# Designing an antibody Fv against an Algoriphagus SmpA/OmlA protein

The target is an SmpA/OmlA family protein from Algoriphagus, or possibly one domain of it.

Target sequence: MKIRYIVLILVILGVGWFQYDQYQPNRNRENAEKVRLGMTSKEVLHFMGQPDKKSNLFASRVDADTTYQYRAPFASSDGIYISFDKQGRVIHIANE

Starting Fv: VH: QVQLQQSGAELVRPGTSVKISCKASGYTFTNYFMGWVKQRPGHGLEWIGDIYPKTGATNYNEKFKGKATLTADTSSSTAYMQLSSLTSEDSAVYFCATSGSRPSYWGQGTTLTVSS VL: DIQMTQSSSSFSVSLGDRTTITCKASEDIDNRLAWFQQKPGNAPRLLISGATTLETGVPSRFSGSGSGKDYTLSITSLQTEDVATYYCQQTDSTPFTFGGGTKLEIK

Structure prediction before any mutation:
């Protein structure tokens, strides 16, 4: 009887925590749909907020310089990526 | 060497359209935004917009939406700007320029005269 | 739209003197500013990008400084070939607006 209530409470808290944790990744996905090629980094930060990670090393694209990485929703890609050229213009968007 | 060669001067009547070309050579055309700038005496320089030739993505100054249309032909490495419904206010020198690289490269300018 | 203001439209400077040209943005542009030189009959030439970075092939007597909304282009030891009109342009957000220009003359 007591153990059943404790388990139920932990499941409810776990579900609540998961939904809270997934709120920002879901918002990131929605906001990334507003990002367009040619936007400046300032405009991207307006839509997306601060990225989880910035990378400017070993760009796989010849024209790419910096990439902003954002958390993607659970069971989707490993991230949402917005890549910029050396002038801070969006040249690639990976929002899977 | 990098060169942006623009089409020649145009003398046209009001209400017509004109298409200015900008042929790029000496660099990878598809990897850089191509911008367009208007210069009138007494009005300085105005950014019209740009295009990313790899994708065809365009960005316009709101002032020039409906006036200017930017396109690119990757097979000929040529950017185009079409100006429609011409008025005397459109008489200017128009430049193409690379906007996403260093050094910045500019075309020689195309003078457009709209005469009533 | 971000407005760019160059308060002086023209002025005269003696050869060899130091001069500065100022540019004010209507909002913080985080050093996303370029300086151009234009001589009559020619296209603009990029001198400075990112407020402070000198373009390759530009003489070292040119320098850029500033932050936030306020930026300056400095020319030390003015030469005759520096007679031109100078424009600033912000590249922080579209549309990428220019200042009105500052014409530099030798007196």
């Amino acid at each position: 009887m007591k153990i059943r209530y404790i388990v139920l409470i932990l499941v409810i808290l776990g579900v609540g925590w998961f939904q809270y944790d997934q709120y920002q990744p879901n918002r990131n996905r929605e906001n990334a749909e507003k990002v367009r090629l040619g936007m400046t980094s300032k405009e991207v930060l307006h839509f997306m907020g601060q990225p989880d990670k910035k990378s400017n090393l070993f760009a796989s694209r010849v024209d790419a310089d910096t990439t902003y990485q954002y958390r993607a929703p659970f069971a989707s890609s490993d991230g949402i990526y917005i890549s910029f050229d050396k002038q801070g213009r969006v040249i690639h968007i990976a929002n899977e | 060497q990098v060169q942006l060669q623009q089409s020649g001067a145009e003398l046209v009547r009001p209400g017509t359209s004109v298409k200015i070309s900008c042929k790029a050579s000496g660099y990878t055309f598809t990897n850089y935004f191509m911008g367009w700038v208007k210069q009138r005496p007494g009005h300085g320089l105005e950014w019209i917009g740009d295009i990313y030739p790899k994708t065809g993505a365009t960005n316009y100054n709101e002032k020039f939406k409906g006036k200017a249309t930017l396109t690119a032909d990757t097979s000929s490495s040529t950017a185009y700007m079409q100006l429609s419904s011409l008025t005397s206010e459109d008489s200017a020198v128009y430049f193409c320029a690379t906007s996403g690289s260093r050094p910045s490269y500019w075309g020689q300018g195309t003078t457009l005269t709209v005469s009533s | 739209d971000i407005q760019m203001t160059q308060s002086s439209s023209s002025f005269s400077v003696s050869l060899g003197d130091r001069t500065t040209i100022t540019c004010k943005a209507s909002e913080d542009i985080d050093n996303r500013l370029a300086w151009f030189q234009q001589k009559p009959g020619n296209a603009p030439r990029l001198l400075i990008s990112g407020a402070t970075t000198l373009e390759t092939g530009v003489p070292s007597r040119f320098s850029g400084s500033g932050s936030g909304k306020d930026y300056t282009l400095s020319i030390t030891s003015l030469q005759t070939e520096d007679v031109a009109t100078y424009y600033c342009q912000q590249t922080d957000s579209t549309p990428f607006t220019f200042g009105g220009g500052t014409k530099l003359e030798i007196k």

The site comprises helix residues S41, K42 and E43, strand residues D85, R89, V90 and I91, and loop residues L37 to T40, D63 and Q87. Numbering is sequential along each chain, and binder residues are marked heavy or light. All structures and outcomes here are computed predictions; none is measured. Each trial modifies the running best, initially the starting Fv, and is compared with it.

## CDR-H2 and the surrounding loops

Trial 1 combines heavy D50E and heavy T55I, and is predicted to bind much more weakly. In CDR-H2, heavy D50 forms a salt bridge with target R89, while heavy T55 rests against target L37. The model cannot place the variant reliably. Glutamate keeps the charge but reaches farther, and isoleucine adds bulk, so either could spoil the fit.

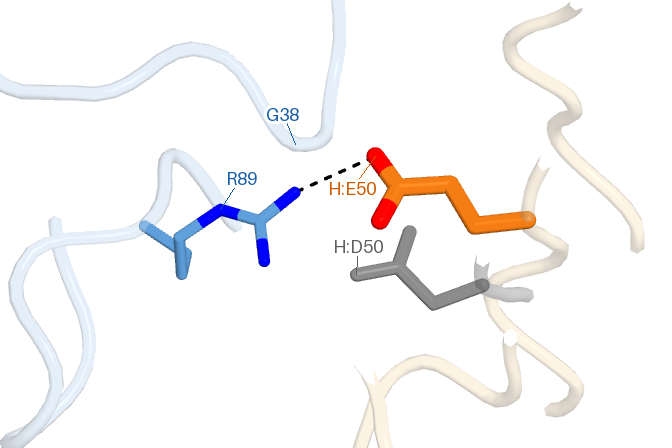
Heavy D50E near target G38 and R89, with the old side chain gray, the new one orange and target residues blue. The close-ups each come from a single predicted structure, whose polar contacts are dashed; some don't hold up in repeat predictions, and the text doesn't count them.

Trial 2 introduces heavy N31D and light S93D, and the pair is far inferior by the score. Heavy N31 in CDR-H1 lies against target D63, and light S93 in CDR-L3 against target E43. No dependable pose emerges. Each replacement puts a negative charge beside another, making repulsion a plausible cause.

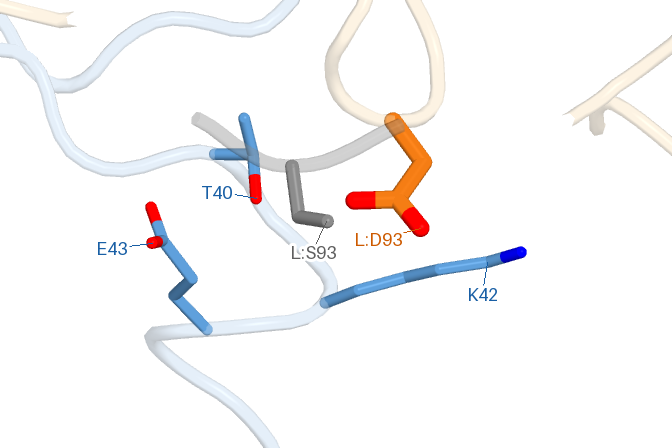
Light S93D with target T40, K42 and E43.

With heavy N59D and heavy R102N in trial 3, predicted binding is about unchanged. Heavy 59, in CDR-H2, trades contact with target G38 for a salt bridge to R89. Heavy 102, in CDR-H3, goes from grazing target Q87 to hydrogen bonding with K86.

The pose also shifts. Heavy Y32, A97 and S99 gain contacts with target D63, Q87 and K86 respectively, while heavy N31 loses D63 and heavy Y52 loses both D63 and I91. Gains and losses apparently cancel, and neither replacement is kept.

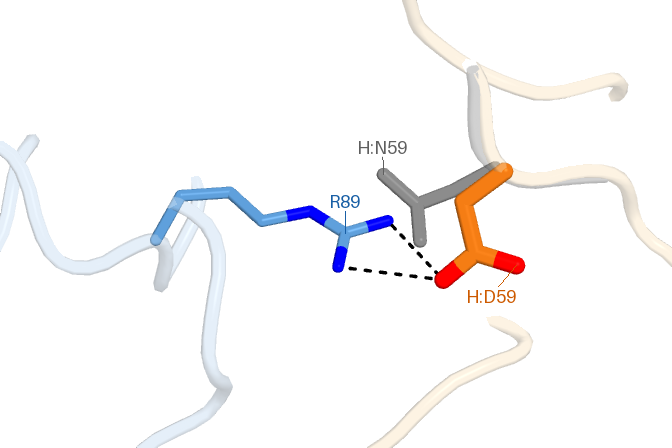
Heavy N59D and target R89, with the old binder laid onto the new pose.

Trial 4 makes the single replacement heavy A57R, which is predicted to weaken binding greatly. The alanine's methyl group, in CDR-H2, sits against target L37, whereas the arginine variant has no reliable placement. A long, charged side chain probably fits poorly at this small hydrophobic contact.

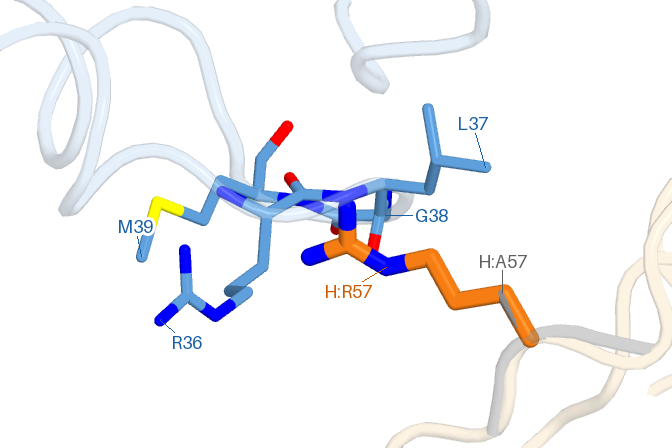
Heavy A57R laid onto the earlier pose, beside target R36, L37, G38 and M39.

Heavy D50L, in trial 5, leaves the Fv much less likely to bind, by the model. Leucine cannot form aspartate's salt bridge with target R89, and the pose becomes uncertain. Together with trial 1, this suggests that R89 needs a negative partner, perhaps one with aspartate's particular reach.

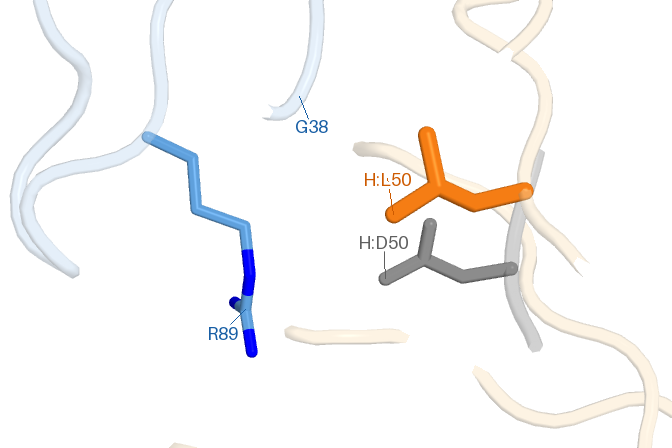
Heavy D50L near target G38 and R89.

## CDR-H1 and the CDR3 loops

Trial 6 pairs heavy F33K with light T91D and is predicted to bind far more weakly. Heavy F33, in CDR-H1, lays its ring against target G38, R89 and I91; light T91, in CDR-L3, only brushes T40. The variant cannot be positioned with confidence. Lysine removes the ring and may repel R89, although the new aspartate could also contribute.

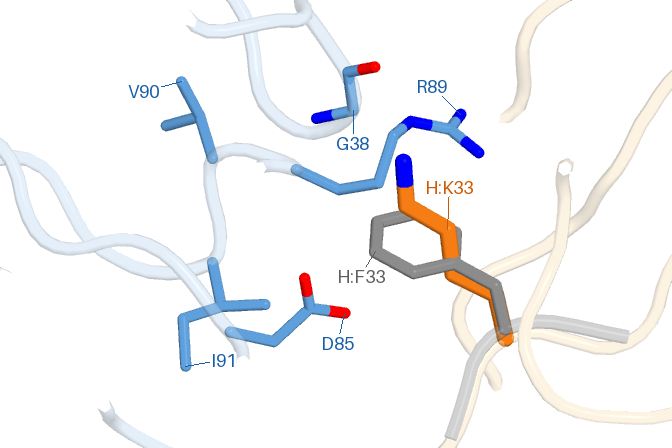
Heavy F33K laid onto the earlier pose, with target G38, D85, R89, V90 and I91.

In trial 7, heavy G100L scores about level with the running best. This CDR-H3 glycine makes only glancing contact with target Q87, and leucine finds no consistent partner. The added hydrophobic surface seems to go unused, and glycine stays.

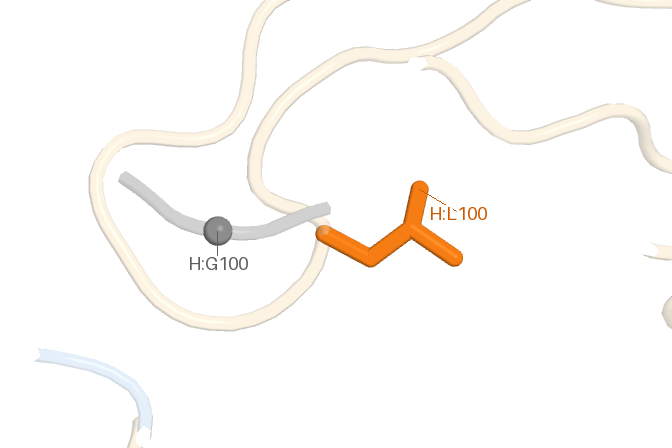
Heavy G100L, with the old binder laid onto the new pose and no target residue close enough to draw.

Heavy F33L and light T94N, tested together in trial 8, are predicted to weaken binding. The original phenylalanine covers target G38, R89 and I91, while light T94 in CDR-L3 makes both backbone and side-chain hydrogen bonds with target E43. The variant's pose is unresolved. Leucine lacks the flat ring and asparagine changes the hydrogen-bond geometry, but their effects cannot be separated.

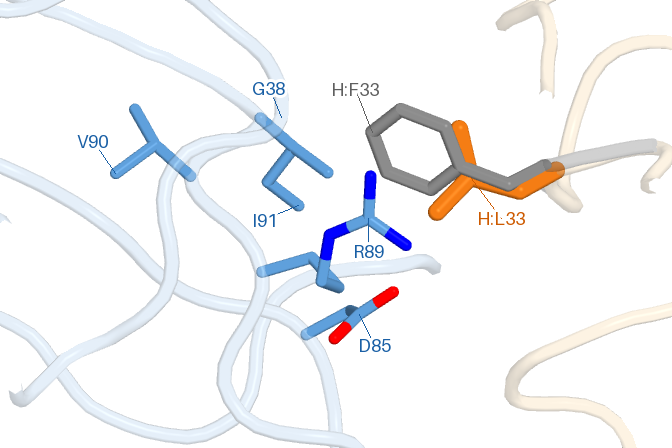
Heavy F33L laid onto the earlier pose, among target G38, D85, R89, V90 and I91.

Trial 9, with heavy S101D and light D92N, is inferior by the score. Heavy S101 in CDR-H3 scarcely reaches target Q87. Light D92 in CDR-L3 does more, making a backbone hydrogen bond with target T40 and lying against K42 in a salt bridge. No trustworthy pose results. Neutralizing light D92 is the likelier cause, though it is not tested alone.

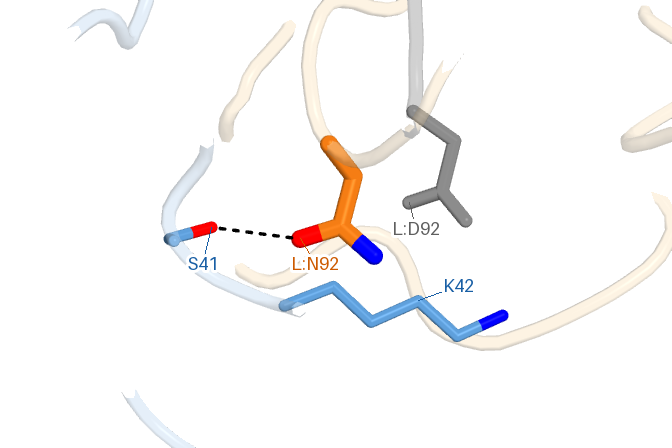
Light D92N beside target S41 and K42.

Trial 10 tries heavy G100W, and predicted binding stays roughly the same. Tryptophan, like glycine, merely skims target Q87. As with leucine, bulk seems tolerated here without finding a surface to cover, and the replacement is dropped.

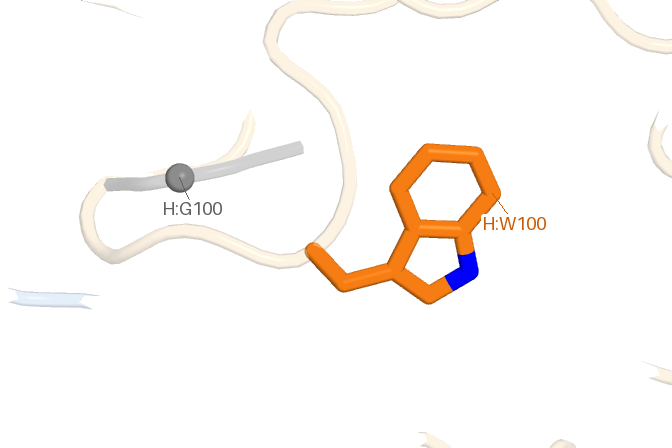
Heavy G100W, with the old binder laid onto the new pose and no target residue within drawing range.

The trial 11 variant, carrying light T91Q and light T94H, is predicted to bind more tightly. Light 91 remains in marginal contact with target T40. Light H94 preserves the hydrogen bonding to target E43 and now also packs against it, while heavy N59 loses contact with G38. Histidine's ring, both polar and broad, may explain the gain, but glutamine's share is unknown. Both replacements enter the running best.

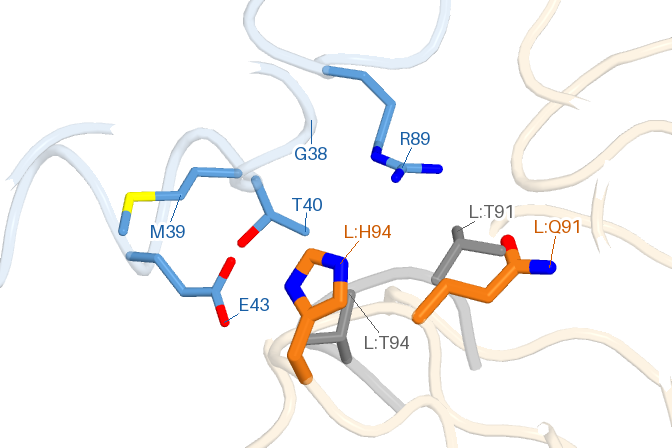
Light T94H and light T91Q with target G38, M39, T40, E43 and R89.

## CDR-H1, CDR-H2 and CDR-L1

Trial 12 combines heavy F33W with heavy D50L and is much less likely to bind, by the model. Both original residues engage target R89, the phenylalanine by packing and the aspartate by charge, and the variant has no settled pose. Heavy D50L alone has a similarly large effect in trial 5, so little can be inferred about tryptophan.

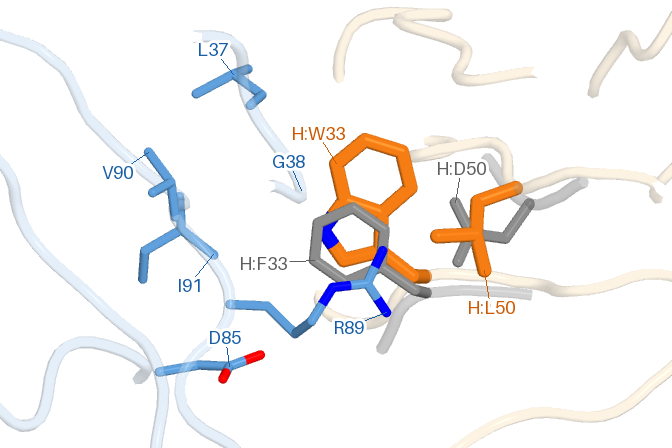
Heavy F33W and heavy D50L laid onto the earlier pose, with target L37, G38, D85, R89, V90 and I91.

In trial 13, heavy F33W and heavy Y52D are predicted to weaken binding sharply. Heavy Y52, in CDR-H2, hydrogen bonds to target D63 and shares I91 with heavy F33. The model gives no reliable arrangement for the variant. Aspartate removes an aromatic contact and may repel D63, while tryptophan could crowd the space that phenylalanine fills.

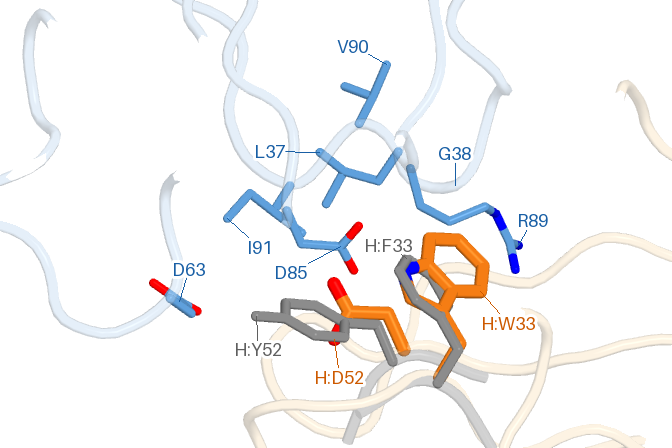
Heavy F33W and heavy Y52D laid onto the earlier pose, with target L37, G38, D63, D85, R89, V90 and I91.

Heavy T55A, alone in trial 14, is predicted to strengthen binding. Threonine presses against target L37, whereas alanine hardly meets it, so added contact cannot explain the gain. A smaller side chain may let the loop settle more comfortably, which is also consistent with the isoleucine variant in trial 1. Alanine is carried forward.

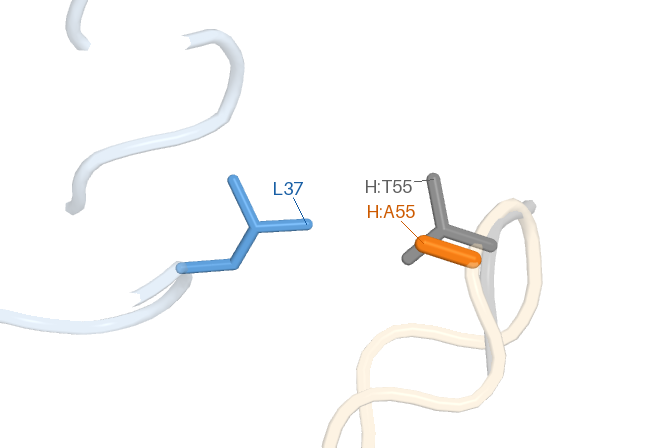
Heavy T55A beside target L37.

Trial 15 brings heavy Y32H and light R32K, and is superior by the score. Heavy 32, in CDR-H1, has no persistent target contact before or after. In CDR-L1, light R32 hydrogen bonds to target S41, which lysine only grazes. The contacts do not explain the improvement, and neither replacement can be credited alone. Both are kept.

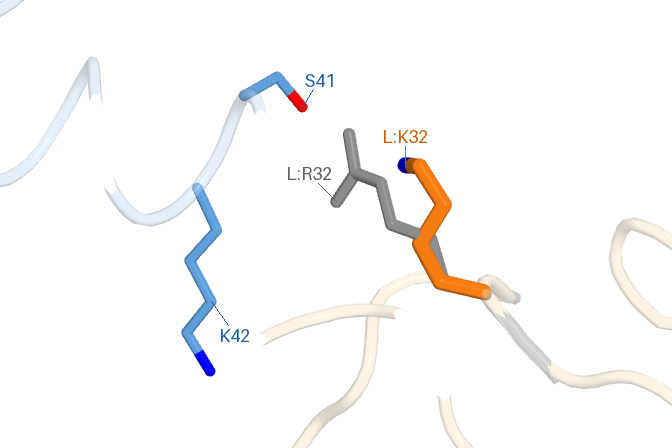
Light R32K near target S41 and K42.

## The assembled interface

The best design overall comes from trial 15. It carries heavy Y32H and T55A with light R32K, T91Q and T94H, and is predicted to bind much more tightly than the starting Fv. Confidence in its modelled interface is moderate.

Final Fv: VH: QVQLQQSGAELVRPGTSVKISCKASGYTFTNHFMGWVKQRPGHGLEWIGDIYPKAGATNYNEKFKGKATLTADTSSSTAYMQLSSLTSEDSAVYFCATSGSRPSYWGQGTTLTVSS VL: DIQMTQSSSSFSVSLGDRTTITCKASEDIDNKLAWFQQKPGNAPRLLISGATTLETGVPSRFSGSGSGKDYTLSITSLQTEDVATYYCQQQDSHPFTFGGGTKLEIK

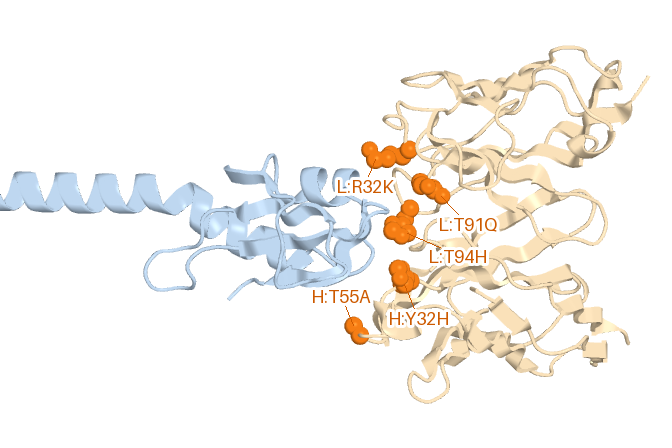
The whole final complex, with the target pale blue, the binder pale orange and side chains that differ from the start as orange spheres.

## What this target wants

Around target R89, the predictions favor a short acidic partner, heavy D50, flanked by aromatic rings. Heavy F33 covers G38, R89 and I91, heavy Y52 meets I91, and light F96 meets T40 and R89. Support for keeping heavy F33 and Y52 comes from paired replacements, and light F96 is untested.

Along the target helix, they favor acidic partners for K42, supplied by light E27 and D92, with a backbone hydrogen bond from light D28. Beside E43, they favor neutral polar residues: light S93 and light H94, which both hydrogen bonds and packs.

Near target L37, they favor small side chains at heavy 55 and 57, with heavy N59 hydrogen bonding to the target backbone. Heavy G100 and R102 contact target Q87 in the final model, but enlarging heavy 100 brings no predicted benefit.

The predictions argue against a hydrophobic replacement for heavy D50 or arginine at heavy 57. Less directly, they discourage neutralizing light D92 and placing acidic side chains beside target D63 or E43.